# Fitting an antibody to the edge of a helical domain

How does an antibody grip a surface where oily side chains sit beside charges of both signs? Covering hydrocarbon is favorable, but taking water away from a charge has a cost. That is the problem posed by our target, the core-binding domain of the tyrosine recombinase Tlet_1492 from Pseudothermotoga lettingae. The site brings together its amino terminus, a helix face and an acidic loop.

Here is the target: MERILQNFSDYLMHVRRLSDHTVVAYVGDVKQFLCFLIENDIELKDVSRLHIEEYIKKLSKQKTKLNSTSLARKISSLRSFFNYLQ

And here is our starting antibody Fv: VH: QVQLQQSGPRLVRPSQTLSLTCAISGDSDDDTVSIYSWIRQSPSRGLEWLGRTYGDPEIKDDYAVSVKSRITVNPDTSRNQFTLQLNSVTPEDTALYYCARSERSVFSRPFPFKYWGQGTLVTVSS VL: QSALTQPASVSGSPGQSITISCTGTSSEVGNLDRASWYQQHPDKAPKVLLYEVSKRPSGVSSRFSGSKSGNTASLTISGLQAEDQADYHCSSLVNPRIIVFGGGTKLTVL

In silico complex, binder last:
């Protein structure tokens, strides 16, 4: 897991040229998603729109409810990650 | 090579807590997620999976229903170890206890119980 | 009491093939896509033979093969040898988070 996250971090810093703060936030968001995949026995290649919807639904049920800005950032992080994987 | 070395007491009295430690040595692959399990074996029940941890607080630990109310598997990444804690033991908890390591990544399904410890025979008796 | 049922024992002669079954006993164990098999010699820890039904780790003889049909996974040992005499355990998932083992099968080589 660490290598894929480091490679994504390098992509965000050197190709996308995002700020350090944004890179840390995006990598953290993607790690959280990858942990969800592992916990639910889902391989990255098999991720579907339904899996992402389940993940967003799980985030909405947390004790500390995310505000709309934080949820929007998590969706942007995932979009960036899947674009990077292509 | 990954090696698992077990330690802990071999005799525990009823109602006490059974604690076992599994020390991990050898190289880790940066791309794999390690899954650490405890499994026990007795003549009457055969192999019985007890629970697992990923050593990552963002991934939920899982425990067998039969022991869920009494068990904790605790990672100690600073010491490269993980522990079994089984509370309120009875003679029915007498068994040969194994630690085991499974491996996976986000690109693959798990390789279950790829490495095993040597086993620790624990007797629960007055 | 196990959610996976194995025969208690099987036997065969050297050179023969034998098959050990592992059958899910509830709807929760009906998905055997993660079925795995372990060989255990006396006084030793189990050793993985197969995982994901039929995947064989490096160093495991091609004499060991696996399959599934419905809620039953099968381990087949071809060209039976004396050193194959051991206990054999199957394992699978329950509710993707819980792992169970079968009761085990003692293989005797006659």
């Amino acid at each position: 897991m660490e290598r894929i996250l480091q490679n994504f971090s390098d992509y965000l810093m050197h190709v996308r040229r995002l700020s350090d703060h944004t890179v840390v936030a995006y990598v953290g968001d993607v790690k959280q998603f990858l942990c969800f995949l592992i916990e639910n026995d889902i391989e990255l290649k098999d991720v579907s729109r339904l899996h992402i919807e389940e993940y967003i639904k799980k985030l909405s049920k947390q004790k500390t409810k995310l505000n709309s800005t934080s949820l929007a950032r998590k969706i942007s992080s995932l979009r960036s990650f899947f674009n990077y994987l292509q | 090579q990954v090696q698992l070395q077990q330690s802990g007491p071999r005799l525990v009295r009823p109602s006490q807590t059974l604690s076992l430690t599994c020390a991990i040595s050898g190289d880790s692959d940066d791309d794999t997620v390690s899954i650490y399990s405890w499994i026990r074996q007795s003549p009457s029940r055969g192999l019985e999976w007890l629970g697992r941890t990923y050593g990552d607080p963002e991934i939920k630990d899982d425990y067998a229903v039969s022991v869920k109310s009494r068990i904790t598997v605790n990672p100690d990444t600073s010491r490269n170890q993980f522990t079994l804690q089984l509370n309120s033991v009875t003679p029915e908890d007498t068994a040969l206890y194994y630690c085991a390591r499974s491996e996976r990544s986000v690109f693959s399904r798990p390789f279950p119980f790829k490495y095993w410890g040597q086993g620790t025979l624990v007797t629960v008796s007055s | 009491q196990s959610a996976l049922t194995q025969p208690a024992s099987v036997s065969g002669s050297p050179g023969q093939s034998i098959t050990i079954s592992c059958t899910g006993t509830s709807s929760e164990v009906g998905n055997l896509d993660r079925a795995s098999w372990y060989q255990q010699h006396p006084d030793k820890a189990p050793k993985v033979l197969l995982y994901e039904v039929s995947k064989r780790p490096s160093g495991v003889s091609s004499r060991f093969s696996g399959s599934k049909s419905g809620n039953t996974a099968s381990l087949t040992i071809s060209g039976l040898q004396a050193e194959d005499q051991a206990d054999y355990h199957c394992s699978s998932l329950v509710n993707p988070r819980i792992i169970v083992f079968g009761g085990g099968t003692k293989l005797t080589v006659l």

Every structure and every change in binding comes from a computer model, and none has been measured. Antibody residues carry the label VH or VL, and unlabelled ones belong to the target. Numbering runs sequentially along each chain. We make substitutions in the best design so far, which we call the template.

## 1. VH Lys60Asn and Arg109Asn

We begin with VH Lys60Asn and VH Arg109Asn, and the design is predicted to bind more weakly. VH Asn60 keeps the backbone hydrogen bond to Glu39 and adds further contact there, but VH Asn109 only grazes Glu43, where arginine makes a salt bridge. That loss may outweigh the gain.

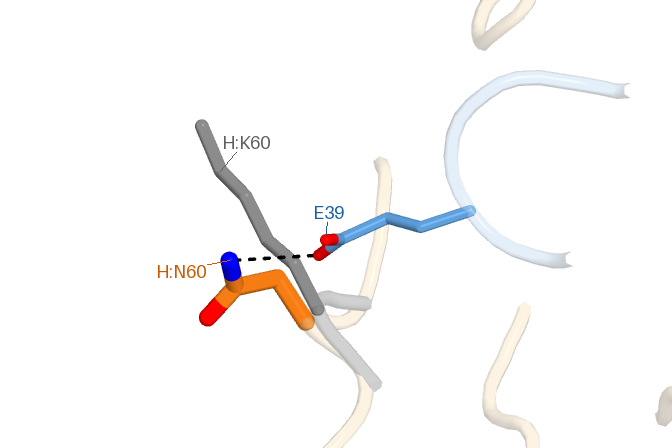
VH Lys60Asn beside Glu39, with the old side chain in gray, the new one in orange and the target in blue. Here and below, any dashes link polar atoms that lie close in one sampled model; the description keeps to bonds found in a majority of the models.

## 2. VH Val33Leu and Arg104Phe

With VH Val33Leu and VH Arg104Phe, predicted affinity decreases sharply. In the template both positions lie against Ile38, while VH Val33 also meets Met1 and VH Arg104 pairs with Asp41. Phenylalanine cannot supply that charge, but this design cannot be placed reliably, so its contacts are unknown.

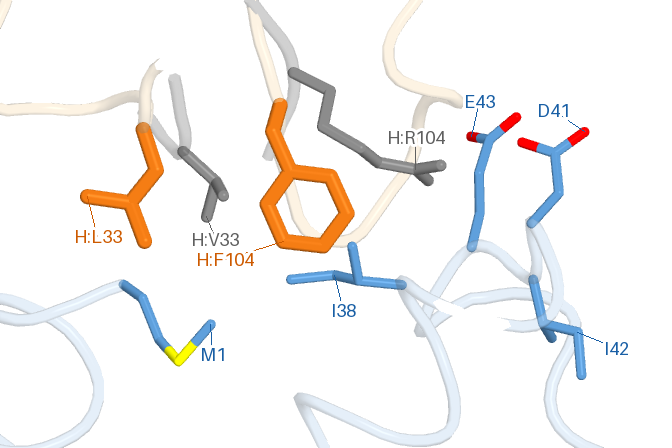
VH Val33Leu and Arg104Phe, laid onto the template's pose near Met1, Ile38 and Asp41.

## 3. VH Asp56Glu

VH Asp56Glu leaves predicted affinity about the same. Either acid reaches Lys31 to form a salt bridge, so the extra methylene seems to add little. We keep the starting template.

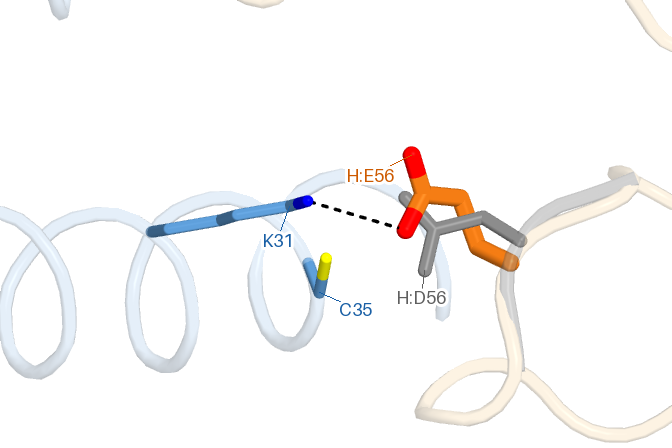
VH Asp56Glu with Lys31 and Cys35.

## 4. VH Phe107Tyr

VH Phe107Tyr is predicted to bind more tightly, and it becomes the template. Both rings, presented by CDR-H3, rest against Ile4, and neighboring VH Val106 loses touch with Ile38. A hydroxyl might suit a partly exposed position, but the contacts do not explain the gain.

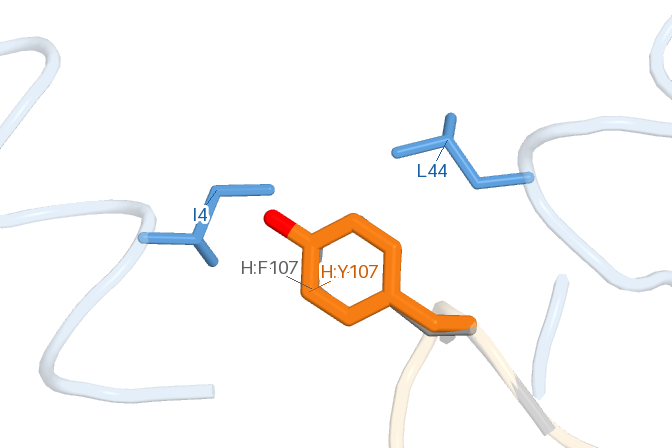
VH Phe107Tyr with Ile4 and Leu44.

## 5. VH Tyr107Phe and Pro112Leu

Combining VH Tyr107Phe with VH Pro112Leu gives a poorer predicted binder. The ring still meets Ile4, and neither residue at VH 112 has a lasting contact with the target. Undoing the previous gain is a plausible cause, though replacing proline could also change the loop.

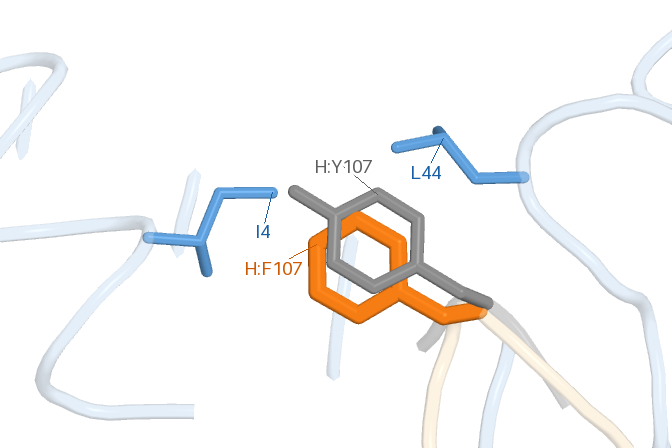
VH Tyr107Phe with Ile4 and Leu44.

## 6. VH Arg104Leu and Tyr107Leu

Together, VH Arg104Leu and VH Tyr107Leu are predicted to destabilize the complex greatly. They remove the charge that pairs with Asp41 and the ring that covers Ile4. Either loss could matter, and the model offers no trustworthy arrangement to inspect.

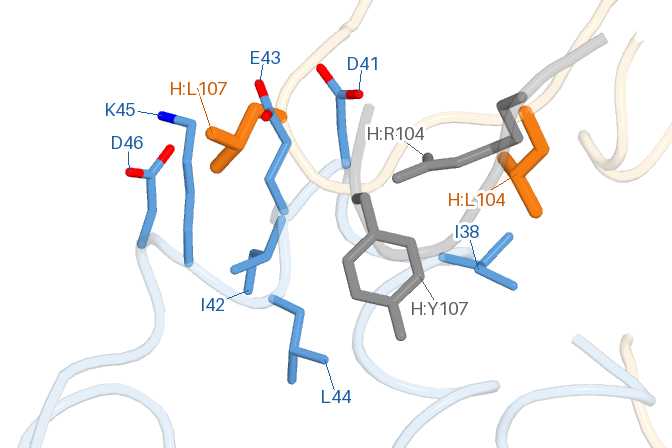
VH Arg104Leu and Tyr107Leu, superimposed on the template's pose near Ile38, Asp41, Glu43 and Leu44.

## 7. VH Ile59Val

VH Ile59Val is predicted to bind worse. The template's isoleucine lies across Cys35 and Ile38, whereas valine touches Cys35 and Glu39. Meanwhile, the side chain of VH Val106 trades Leu44 for Ile4. The shorter residue probably covers the hydrophobic helix face less well.

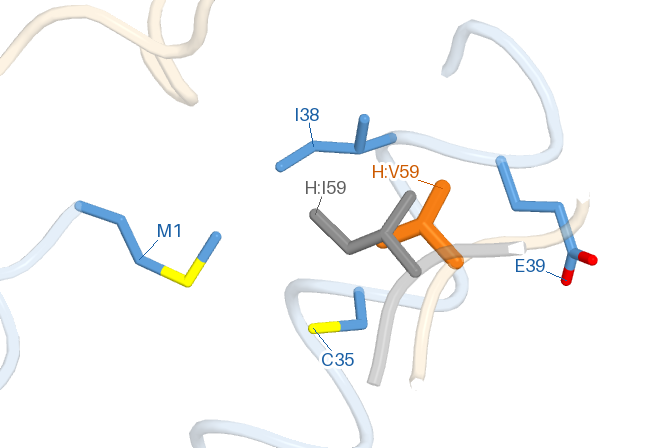
VH Ile59Val with Met1, Cys35, Ile38 and Glu39.

## 8. VH Asp30Glu and Glu58Leu

With VH Asp30Glu and VH Glu58Leu, predicted affinity increases, and both enter the template. VH Asp30 sits near the like charge of Glu2. The longer glutamate forms a salt bridge with Arg3 and adds a backbone hydrogen bond to Glu2. VH Leu58 keeps the contacts with Lys31 and Cys35, perhaps at a lower cost in shedding water. We cannot divide the credit.

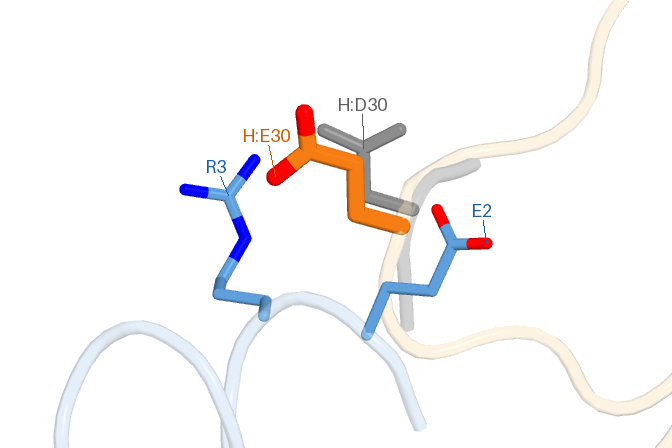
VH Asp30Glu with Glu2 and Arg3.

## 9. VH Arg109His

VH Arg109His makes a far poorer predicted binder. Histidine hydrogen-bonds to Asp41 and Glu43, but the salt bridge to Glu43 is gone. Because histidine is shorter and mostly neutral, we can infer that this acidic loop prefers a positive charge with reach.

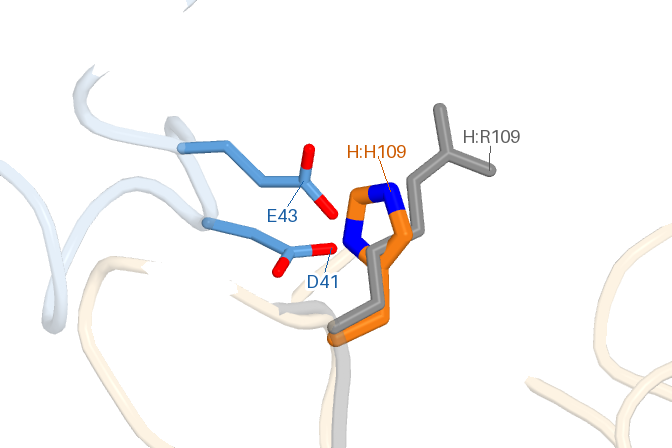
VH Arg109His with Asp41 and Glu43.

## 10. VH Ile59Leu

VH Ile59Leu is predicted to bind about as well as the template, which stays as it is. Leucine retains Cys35 and Ile38 and also reaches Glu39. Recall that valine loses Ile38, so size seems to matter more here than branching.

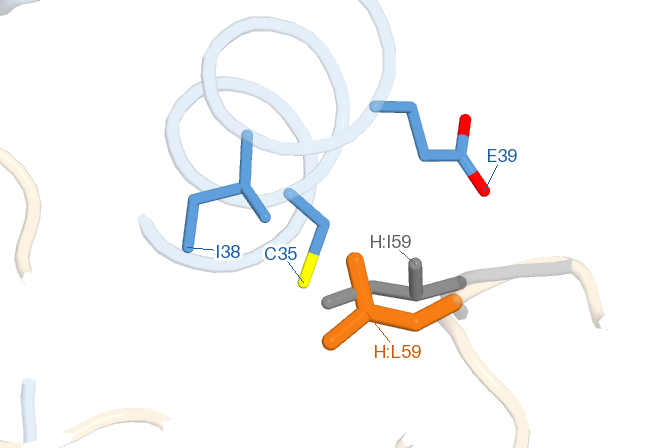
VH Ile59Leu with Cys35, Ile38 and Glu39.

## 11. VH Asp31Leu and Asp56Gln

The design with VH Asp31Leu and VH Asp56Gln is predicted to bind much more weakly. The template's acids pair with Arg3 and Lys31, respectively, and neutral replacements cannot make those salt bridges. That may explain the drop, but we have no dependable structure to check.

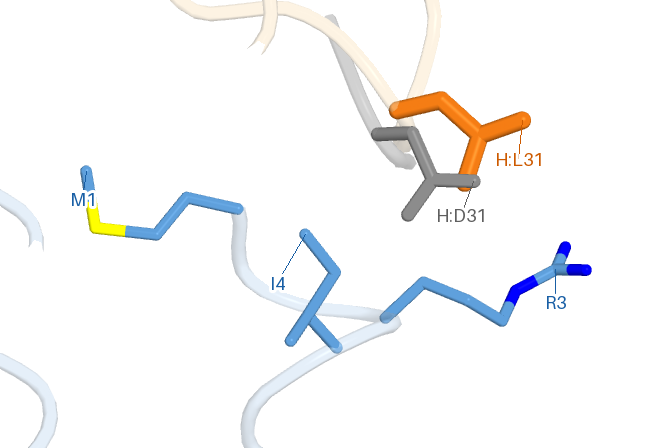
VH Asp31Leu with Met1, Arg3 and Ile4.

## 12. VH Asp31Glu and Thr32Phe

After VH Asp31Glu and VH Thr32Phe, predicted affinity decreases. VH Glu31 preserves the links to Met1 and Arg3, and VH Phe32, like threonine, only brushes Met1. However, VH Glu30 loses its backbone hydrogen bond to Glu2, suggesting that the added bulk shifts CDR-H1.

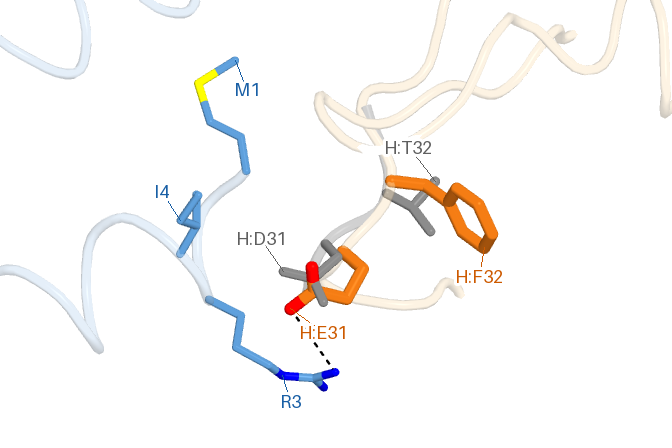
VH Asp31Glu and Thr32Phe with Met1, Arg3 and Ile4.

## 13. VH Glu30Leu and Tyr54Met

VH Glu30Leu and VH Tyr54Met are together predicted to destabilize the complex. VH Leu30 extends its backbone hydrogen bonding to Arg3 but gives up the salt bridge. VH Met54 still touches Ile38, now with a flexible chain in place of a ring. Either substitution could be responsible.

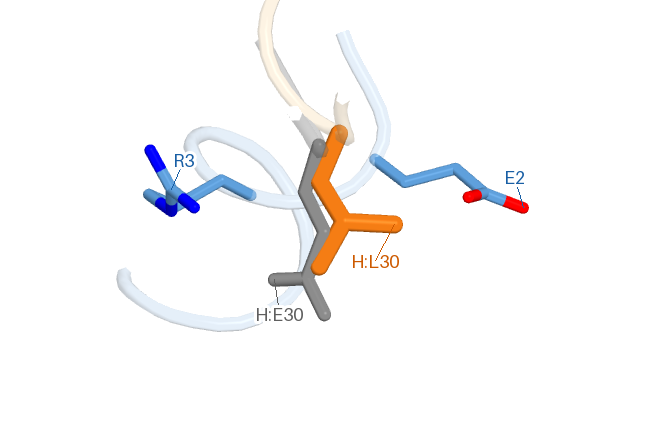
VH Glu30Leu with Glu2 and Arg3.

## 14. VH Val33Trp and VL Arg97Asn

Pair VH Val33Trp with VL Arg97Asn, and the design is predicted to bind far worse. Tryptophan keeps Ile38 but trades Met1 for Glu2, and VH Glu30 and VH Asp31 lose their backbone hydrogen bonds to the amino terminus. The large ring may pry the backbones apart. VL Asn97 also exchanges a salt bridge with Glu39 for a hydrogen bond to its backbone, which may contribute.

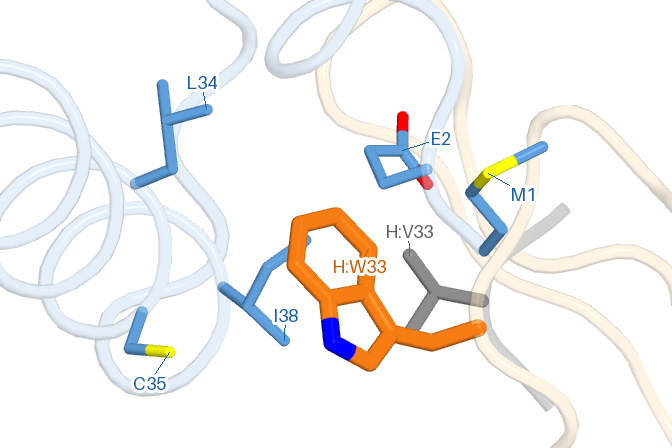
VH Val33Trp with Met1, Glu2 and Ile38.

## 15. VH Asp56Ser

With VH Asp56Ser, predicted affinity is essentially unchanged, and we keep the template. Serine loses the salt bridge to Lys31 and finds no steady partner. Presumably that ion pair earns about as much as it costs in lost hydration.

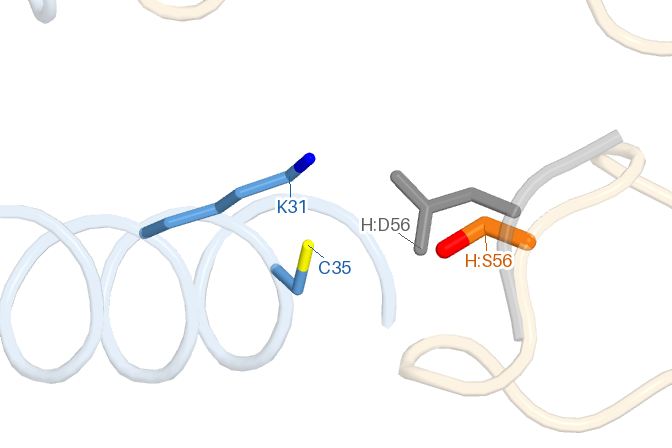
VH Asp56Ser with Lys31 and Cys35.

## 16. VH Val33Phe

VH Val33Phe is predicted to bind far more weakly. The ring touches Met1 and Ile38 as valine does, yet VH Glu30 loses its backbone hydrogen bond to Glu2. This time VH 33 changes alone, so we have better grounds to infer that space there is tight.

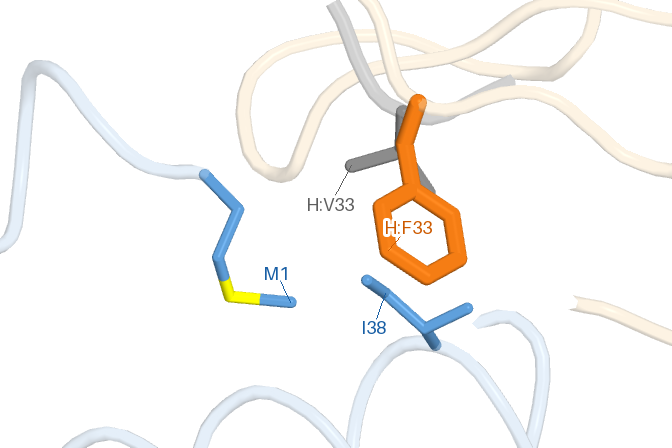
VH Val33Phe with Met1 and Ile38.

## 17. VH Asp56Ser and Tyr107Lys

VH Asp56Ser plus VH Tyr107Lys yields a much poorer predicted binder. Serine again loses Lys31, but that alone is tolerated in this template, which points to the lysine. It only skims Ile4 and Glu43, and VH Glu30 loses its backbone bonds to Met1 and Glu2. A charged chain seems a poor replacement for a ring against Ile4.

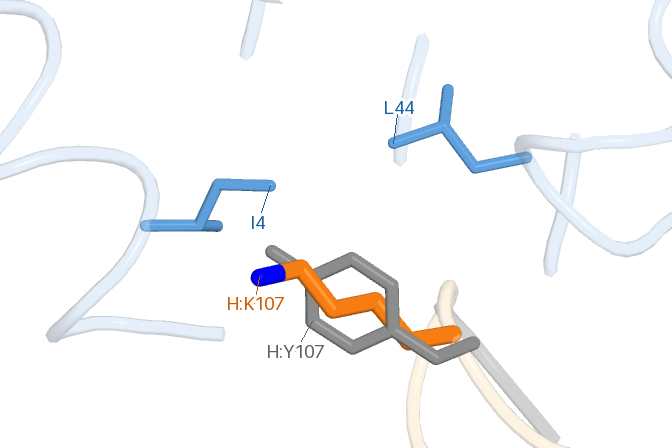
VH Tyr107Lys with Ile4 and Leu44.

## 18. VH Glu30Pro and Asp56Glu

VH Glu30Pro and VH Asp56Glu are predicted to stabilize the complex, and we keep both. Proline gives up the salt bridge to Arg3, but its backbone hydrogen bonding now spans Met1, Glu2 and Arg3. VH Glu56 still pairs with Lys31 and adds contact with Cys35. Proline may hold the loop in a suitable shape, especially as VH Asp56Glu alone does little in the starting design, but neither is tested separately on this template.

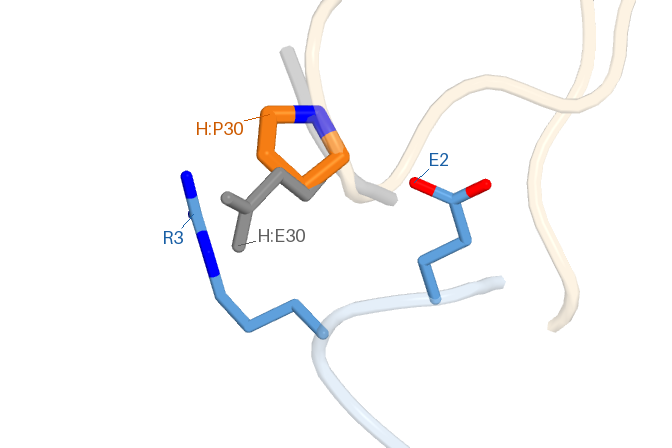
VH Glu30Pro with Glu2 and Arg3.

## What this target wants

Design 18 is our best, carrying VH Asp30Pro, Asp56Glu, Glu58Leu and Phe107Tyr relative to the start. It is predicted to bind far more tightly than the starting antibody, with moderate confidence in the modelled interface.

Here is its sequence: VH: QVQLQQSGPRLVRPSQTLSLTCAISGDSDPDTVSIYSWIRQSPSRGLEWLGRTYGEPLIKDDYAVSVKSRITVNPDTSRNQFTLQLNSVTPEDTALYYCARSERSVYSRPFPFKYWGQGTLVTVSS VL: QSALTQPASVSGSPGQSITISCTGTSSEVGNLDRASWYQQHPDKAPKVLLYEVSKRPSGVSSRFSGSKSGNTASLTISGLQAEDQADYHCSSLVNPRIIVFGGGTKLTVL

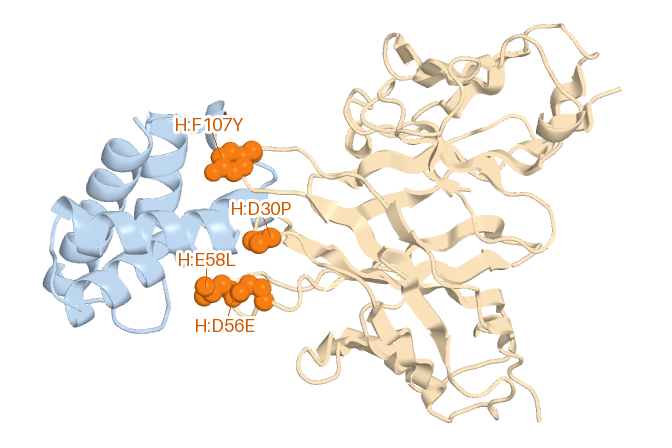
The final complex, with the target in pale blue, the antibody in pale orange and side chains that differ from the start as orange spheres.

At the target's amino terminus, the predictions favor a close backbone fit, with VH Pro30 alongside Met1 to Arg3 and VH Asp31 pairing with Arg3. They favor a small hydrophobic valine at VH 33, since every design with something larger there fares far worse.

On the hydrophobic surface, they favor isoleucine or leucine at VH 59 against Cys35 and Ile38, and tyrosine at VH 107 against Ile4. VH Tyr54, Leu58 and Val106 complete that cover, though their separate contributions are untested.

Around the acidic loop, they favor long, positive side chains, most clearly VH Arg109 at Glu43. The best design also pairs VH Arg104 and VL Arg34 with Asp41, and VL Arg97 with Glu39, while the salt bridge from VH 56 to Lys31 appears optional. So the predictions steer us away from crowding CDR-H1, shortening VH 59, removing the ring at VH 107 or trading the charge at VH 109 for hydrogen bonds.